# A minibinder on a LysR regulator, one side chain at a time

Let's begin with a methionine. It sat in a loop of our target, a LysR family transcriptional regulator from Comamonas, where two of the three helices of a 77-residue minibinder met around it. Every structure I describe, and every gain or loss in binding, was computed rather than measured.

Here was the target: MDIRRLQHLVMLADKANYARAAEQLHLSQPALTRSVQAAEEEFAMKLFERGAGEVRPTAAGQFVLERARELVRQSRNLQRDVQLYRDRQMGDTACGFGPFPAQFLLPPLLQQARKAFAAVHVRAIMGNWQQLLQRLKDDEIEFFVAETRELPAGSDCTVRALPTQPGGLYVRSGHPLLQSAQTDFTLAHLHAHGLAAVRLPRTVRDALCAQLQLDHDKNLLAVECDDVNSLIQLTLHTDTVLAAIEPAVRPWLQGGQLQAVRVRQVPAMTSSYGVVWQRGRSLSPMAQWLVQQVCELAAQA

And here was the starting binder: MTPEEIKQQIKETRDYFGDLLEQALQMQDDGNIDTPEFQEVLKQIEDSWFRLFYLKQALNGKGEAAEKLYKQWRRDN

Computed backbone of the complex, before any changes:
Amino acid sequence: MDIRRLQHLVMLADKANYARAAEQLHLSQPALTRSVQAAEEEFAMKLFERGAGEVRPTAAGQFVLERARELVRQSRNLQRDVQLYRDRQMGDTACGFGPFPAQFLLPPLLQQARKAFAAVHVRAIMGNWQQLLQRLKDDEIEFFVAETRELPAGSDCTVRALPTQPGGLYVRSGHPLLQSAQTDFTLAHLHAHGLAAVRLPRTVRDALCAQLQLDHDKNLLAVECDDVNSLIQLTLHTDTVLAAIEPAVRPWLQGGQLQAVRVRQVPAMTSSYGVVWQRGRSLSPMAQWLVQQVCELAAQA
Amino acid sequence: MTPEEIKQQIKETRDYFGDLLEQALQMQDDGNIDTPEFQEVLKQIEDSWFRLFYLKQALNGKGEAAEKLYKQWRRDN
């Protein structure tokens, strides 16, 4: 079976539309139609059918597509290997990190890599899970470490879950809330000073909004920012309350610059981080080593 | 191994890796991709990649982590 033809089948299934699939493949629609028809002739079965305004796989088509996706992924791995051979960059890799993993996992990871290897190039990019997933699909990175709660089920990725990390609410040393003899606060007490966080998963946002009886989630955060260092500096210099996972702020907790505030009946604010790569991808030796170290570092955190 | 022995093994393994890549590309062009033979060639490509990584690190005096990684890959595959 021609790999190009398998790629056409997979694209048509993904776009559910001949025109859109053809556009993505840089083909005319008649060329894509002929390619699909040739595949159906070779298999001696219909692989697709038209529904109400869109194209869908048949039952036989779904069976063929499951195998076709695997082969297309293997062909992508082969093309990467050819490029690495030509470029003589067998130890190089690229990976991505979400805001909190970048804060507490990436620094020790890079230190370990620099100590363990010579003459390797590691590129680490930062982004939210949507940006990182797109870069993964574009083969710009081999894996990423980020919040996985909202990762689409159809993303065709392998996810290796990392241990959960506790979240909390943190304020500067000397905050007005700390002047009280009270040791427990409501979330409303803290929200009145303004909450700051990275972009939160929907389930966490909804739980916080319900606790605060907010009609619109736009009133939840005074500041939303994916740069954790900026949020930490904001928190150190204002009465703004930081929502973060504990390992990301631990140095400032240990230094006494930030303090956790106990909040009664706060929704669970725990991480759901994972290491994510394309299903069936052959990770480079450097990438595989990095994934192993991320898992060990996260277990120790 | 001496540095000269390591350099020779790098050359041999890289040449073999290149030959495997050409073989896999030819099998792909011939439409022979859904076969046990194609899967074996892909596995040999990956083995050669891990071996090259180890050999290059060993030449630079940094082979310990890469050797452990390669031995683990071989046990698992």

That methionine was the target's M90. On one side of it, binder helix 1 lay along a target helix bearing L78, D81, V82 and Y85. On the other, binder helices 2 and 3 met the target's F117 and P285. Each candidate was compared with the best design up to that point, which I'll call the parent sequence.

## Helix 1 and the surrounding contacts

The first candidate carried F to K at position 17, in helix 1, and I to Y at position 33, in the loop after it. With both in place, the target was predicted to be engaged about as well as by the parent sequence, so neither was kept. F17 had rested against the target's Y85 and M90, whereas the lysine only grazed M90. The tyrosine preserved contact with the target's I3 and L71, reached L6 and hydrogen-bonded to the backbone of M1, although binder G31 lost its own bond there. Gains and losses may have cancelled.

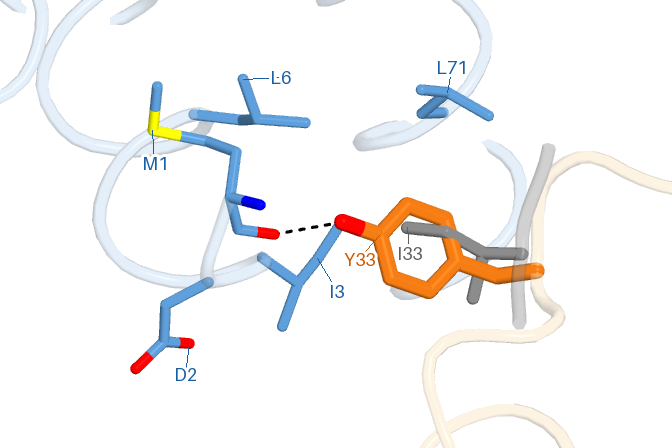
I to Y at position 33, with the old side chain in gray, the new one in orange, and target residues including M1, I3, L6 and L71 in blue. These views use one predicted model apiece and draw its polar contacts as dashes; a bond that most other predictions lack is treated as absent in the text.

Next came R to W at position 14, in helix 1, with F to I at position 50, in helix 2. For this candidate, the modelled interface bound much as before, and the parent sequence stayed. Tryptophan removed a positive charge from beside the target's R88, hydrogen-bonded to Y85 and reached M90. Isoleucine held on to the target's P285 but lost Q288. Again, one change could have masked the other.

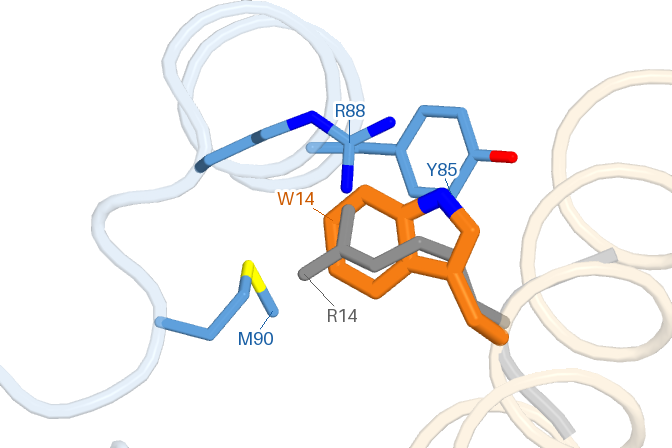
R to W at position 14, beside the target's Y85, R88 and M90.

With L to K at position 21 and F to M at position 50, the binder was predicted to grip the target far worse, and both changes were dropped. L21, in helix 1, had nestled against the target's D81, V82 and Y85, while binder F50 covered P285 and Q288. No reliable bound arrangement emerged, so I have no new contacts to describe. Burying a charge against valine and tyrosine may have been costly, even with an aspartate nearby, but the two changes were not separated.

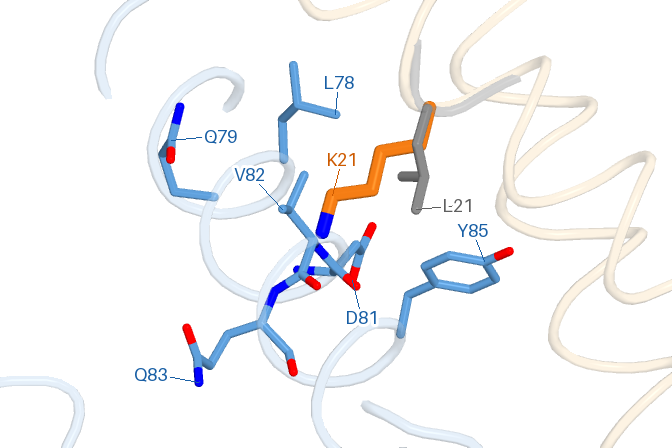
L to K at position 21, laid onto the earlier design's pose, with target residues including D81, V82 and Y85.

One turn along helix 1, L to Y at position 25 seemed not to matter for predicted binding, and the leucine stayed. Both side chains lay against the target's L78 and V82. Apparently there was room for a ring, but it found no new partner.

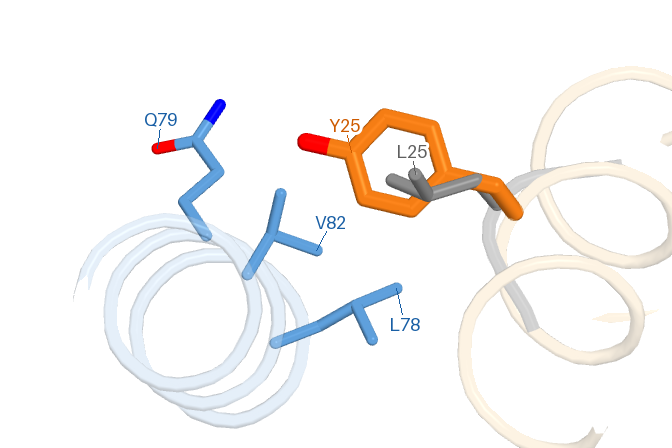
L to Y at position 25, near the target's L78, Q79 and V82.

Then came L to H at position 21, on its own. With that change included, the binder was expected to underperform the parent sequence, so it was set aside. Histidine still touched the target's D81 and V82 but lost Y85, and a new backbone hydrogen bond from binder R14 to that tyrosine did not compensate. Taken with the lysine candidate, this suggested that position 21 preferred a nonpolar side chain.

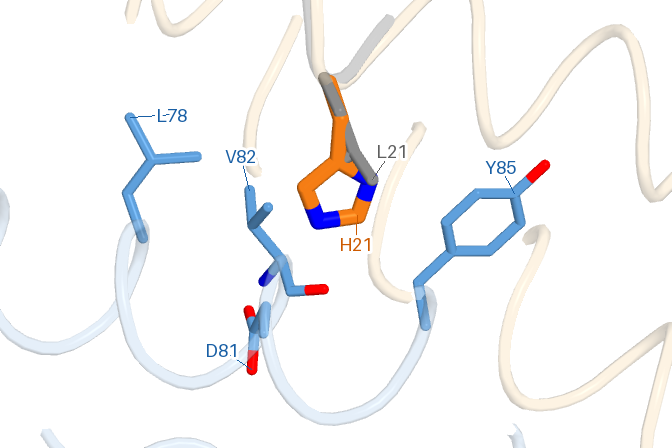
L to H at position 21, among the target's L78, D81, V82 and Y85.

## The loop after helix 1

For the candidate with I to M at position 33, the computed affinity improved, and it became the parent sequence. Isoleucine had touched the target's I3 and L71. Methionine kept both and added Q74 and S75, plausibly because a longer, unbranched side chain could follow the target helix further. Elsewhere, binder F53 picked up the target's V120, while binder G31 lost its backbone hydrogen bond to the target's M1.

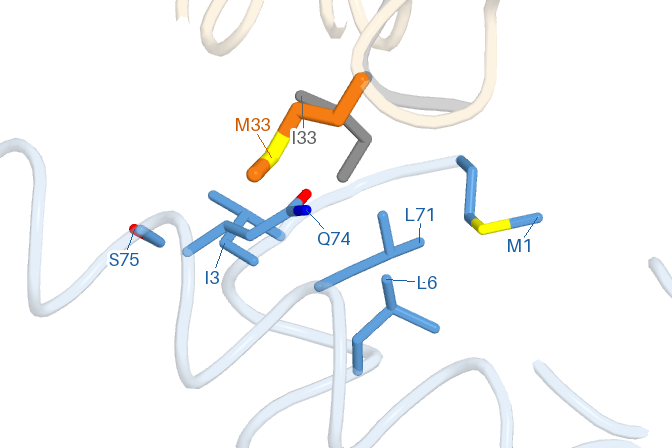
I to M at position 33, with target residues including I3, L71, Q74 and S75.

The following candidate combined M to I at position 33 with F to I at position 50. With these in place, the target was predicted to be engaged far worse than by the parent sequence, and neither was kept. Position 33 lost the target's L71, Q74 and S75 while gaining M1, and position 50 lost Q288. Binder W49 also lost its hydrogen bond to the backbone of the target's M90, and binder F53 let go of G91 and V120. Contacts thinned in several places, so I can't assign the drop to either change alone.

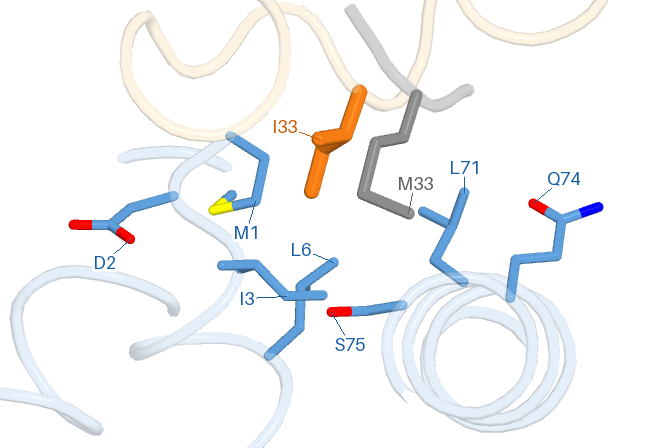
M to I at position 33, with target residues including M1, I3, L71, Q74 and S75.

## Around the target's M90 and F117 loops

Now consider R to W at position 14 together with N to H at position 60, at the end of helix 2. For this candidate, the modelled interface bound better, and both changes joined M33 in the parent sequence. Arginine had touched only the target's Y85. Tryptophan hydrogen-bonded to that tyrosine and spread across Y85, R88 and M90, while histidine touched the target's A118 just as asparagine had. A broad, neutral ring beside a target arginine made chemical sense, but neither change was tested alone, so the credit belonged to the pair.

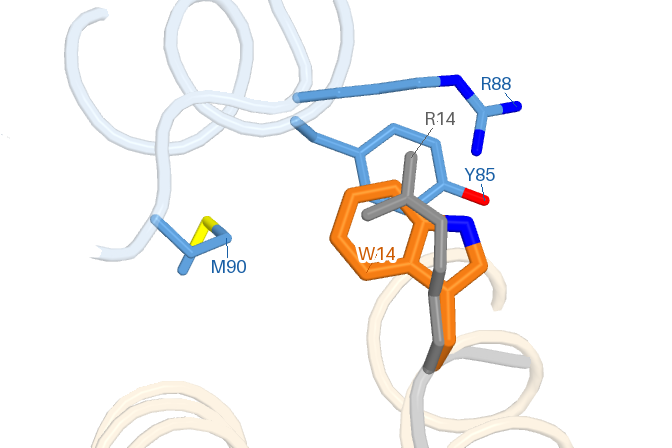
R to W at position 14, with the target's Y85, R88 and M90.

With Q to M at position 57, in helix 2, the binder's predicted grip was far worse, so glutamine stayed. It had done two jobs, leaning on the target's F117 and hydrogen-bonding to the backbone of A118. Methionine, lacking the amide, managed only the first. Nearby, binder H60 lost the target's A118, and binder K62 lost its bond to the backbone of the target's K115. The glutamine probably helped hold this whole end of the binder in position.

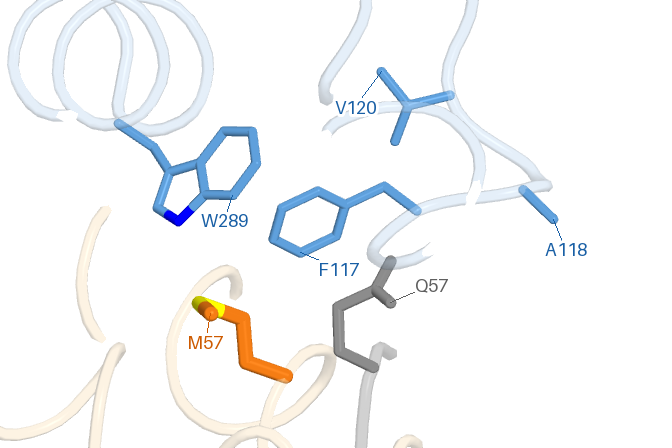
Q to M at position 57, near the target's F117, A118, V120 and W289.

## Across the three helices

Another pairing, A to D at position 24 and F to V at position 50, seemed to hurt predicted binding badly and was discarded. A24, in helix 1, had sat against the target's L78, and binder F50 against P285 and Q288. No trustworthy complex was obtained for the candidate. A carboxylate pressed against leucine would be unfavorable, and valine offers less surface than phenylalanine, so either or both could have been responsible.

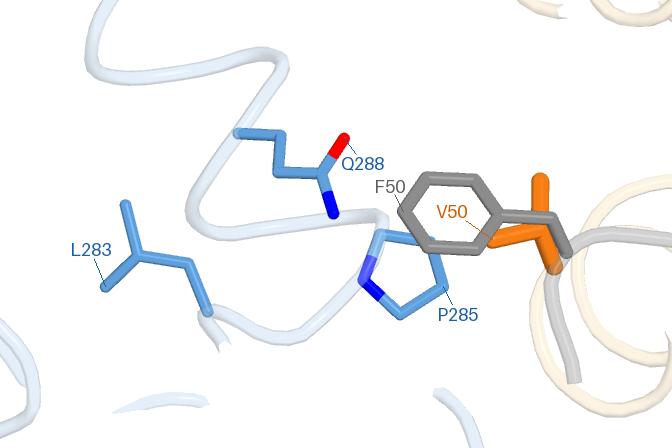
F to V at position 50, near the target's L283, P285 and Q288.

As long as Q to T at position 28 and Q to F at position 57 were included, the binder was expected to fall far behind the parent sequence, which kept both glutamines. Q28, in helix 1, had touched the target's I3 and hydrogen-bonded to S75, but the shorter threonine merely brushed L78. Phenylalanine at 57 still met the target's F117 but, like methionine before it, could not bond to the A118 backbone. Losing a polar anchor at each end of the site was a likely explanation.

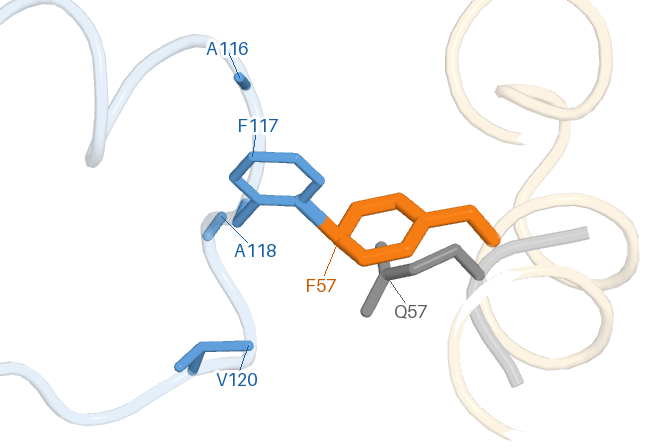
Q to F at position 57, beside the target's A116, F117, A118 and V120.

For W to Y at position 73, in helix 3, the computed affinity declined, and tryptophan was retained. It had only skimmed the target's Q288, and tyrosine made no consistent contact with the target. So small a difference in contacts did not explain the result.

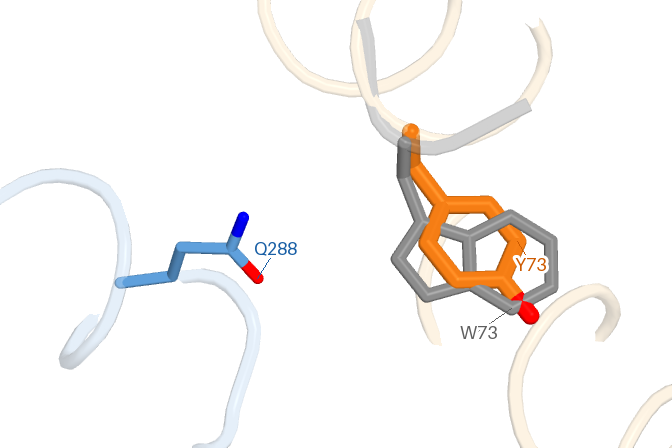
W to Y at position 73, with the target's Q288.

## Along the target helix from R67 to L78

Next, M to I at position 33 was tried by itself. With isoleucine in place, the target was predicted to be engaged about as well as by the parent sequence, which kept its methionine. Isoleucine retained the target's I3 and L71 and lost S75, while binder G31 regained its backbone bond to the target's M1. Notice that methionine's earlier advantage did not reappear. It may have depended on the rest of the sequence, which now included W14 and H60.

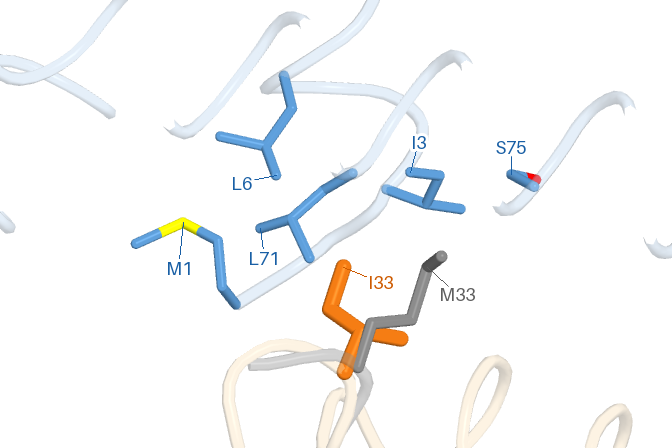
M to I at position 33, among the target's M1, I3, L6, L71 and S75.

For the candidate with A to M at position 24, the modelled interface bound far worse, and alanine stayed. Methionine still touched the target's L78, but its neighbors suffered. Binder L25 lost the target's V82, and binder Q28 lost both the target's I3 and its hydrogen bond to S75. I read that as a bulky side chain wedging the helices apart, which would also fit the earlier candidate with aspartate here.

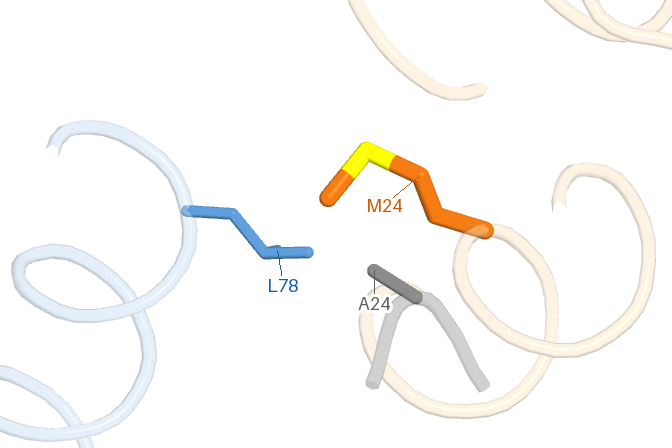
A to M at position 24, with the target's L78.

With Q to Y at position 39, early in helix 2, the binder was predicted to grip the target about the same, and the change was not kept. A hydrogen bond to the target's Q74 gave way to one with R67, apparently an even trade.

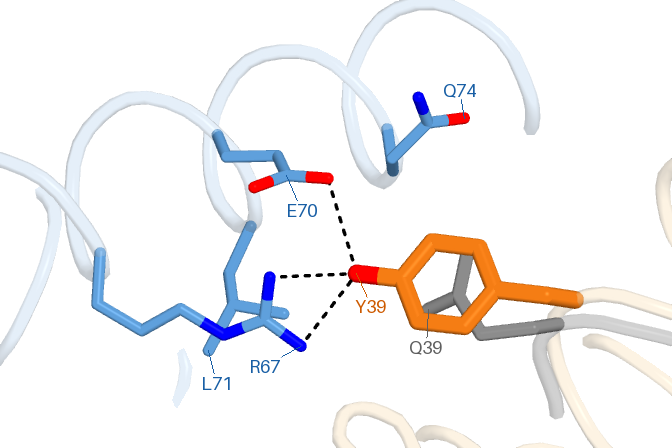
Q to Y at position 39, near the target's R67, E70, L71 and Q74.

## The middle of helix 2

The single change F to G at position 50 seemed to hurt predicted binding, so phenylalanine remained. Its ring had covered the target's P285 and Q288, whereas glycine scarcely reached P285. Binder W73 gained contact with that proline, but binder F53 lost the target's G91, and binder Q72 lost its hydrogen bond to the target's Q292. The missing nonpolar surface probably mattered, and glycine may also have loosened the helix.

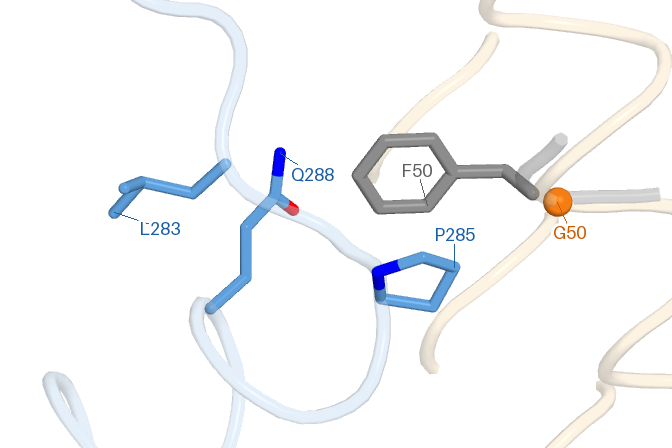
F to G at position 50, beside the target's L283, P285 and Q288.

Next door came W to K at position 49. With that change included, the binder was expected to outbind the parent sequence by a wide margin, and the lysine was carried forward. Tryptophan had lain across the target's D81, L84, M90, S284 and P285. Lysine kept all of those except S284 and formed a salt bridge with D81. Its hydrocarbon stem apparently did much of the ring's work, while its charged tip gave the aspartate a partner. Binder W14 and F17 also gained contact with the target's L84 and D81, respectively, although binder E46 now sat near the like charge of D81.

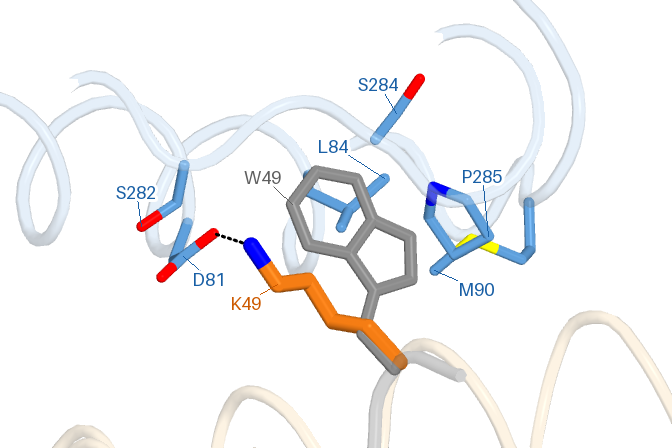
W to K at position 49, with target residues including D81, L84, M90 and P285.

## The whole interface

That candidate was the best overall, with a confidently modelled interface and far better predicted binding than the start. It carried R to W at position 14, I to M at position 33, W to K at position 49 and N to H at position 60.

Here was its sequence: MTPEEIKQQIKETWDYFGDLLEQALQMQDDGNMDTPEFQEVLKQIEDSKFRLFYLKQALHGKGEAAEKLYKQWRRDN

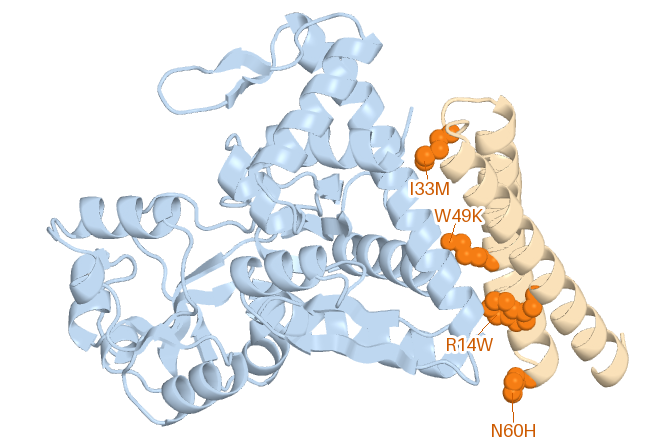
The final complex, with the target in pale blue, the binder in pale orange and the side chains that differ from the start as orange spheres.

So what did this target want? At the center, the predictions favored lysine at binder position 49, long enough to lie against the target's L84 and M90 and charged to pair with D81. Along helix 1, they favored nonpolar leucine at 21 and small alanine at 24. On helix 2, they favored phenylalanine at 50, over the target's P285, and glutamine at 57, bonded to the target's backbone at A118. Tryptophan at 14 and histidine at 60 were favored as a pair, methionine at 33 only in some backgrounds, and tryptophan at 73 for unclear reasons. Glutamine at 28 looked worth keeping, though it was never changed alone, while positions 25 and 39 each tolerated tyrosine.

The predictions argued against bulk at 24, polar side chains at 21, removing the side chain at 50, and trading the amide at 57 for a purely hydrophobic group. Nearness to the target's D81 was not reason enough for a positive charge, either: positions 21 and 49 both touched it, but only at 49 did a lysine candidate come out ahead in predicted binding.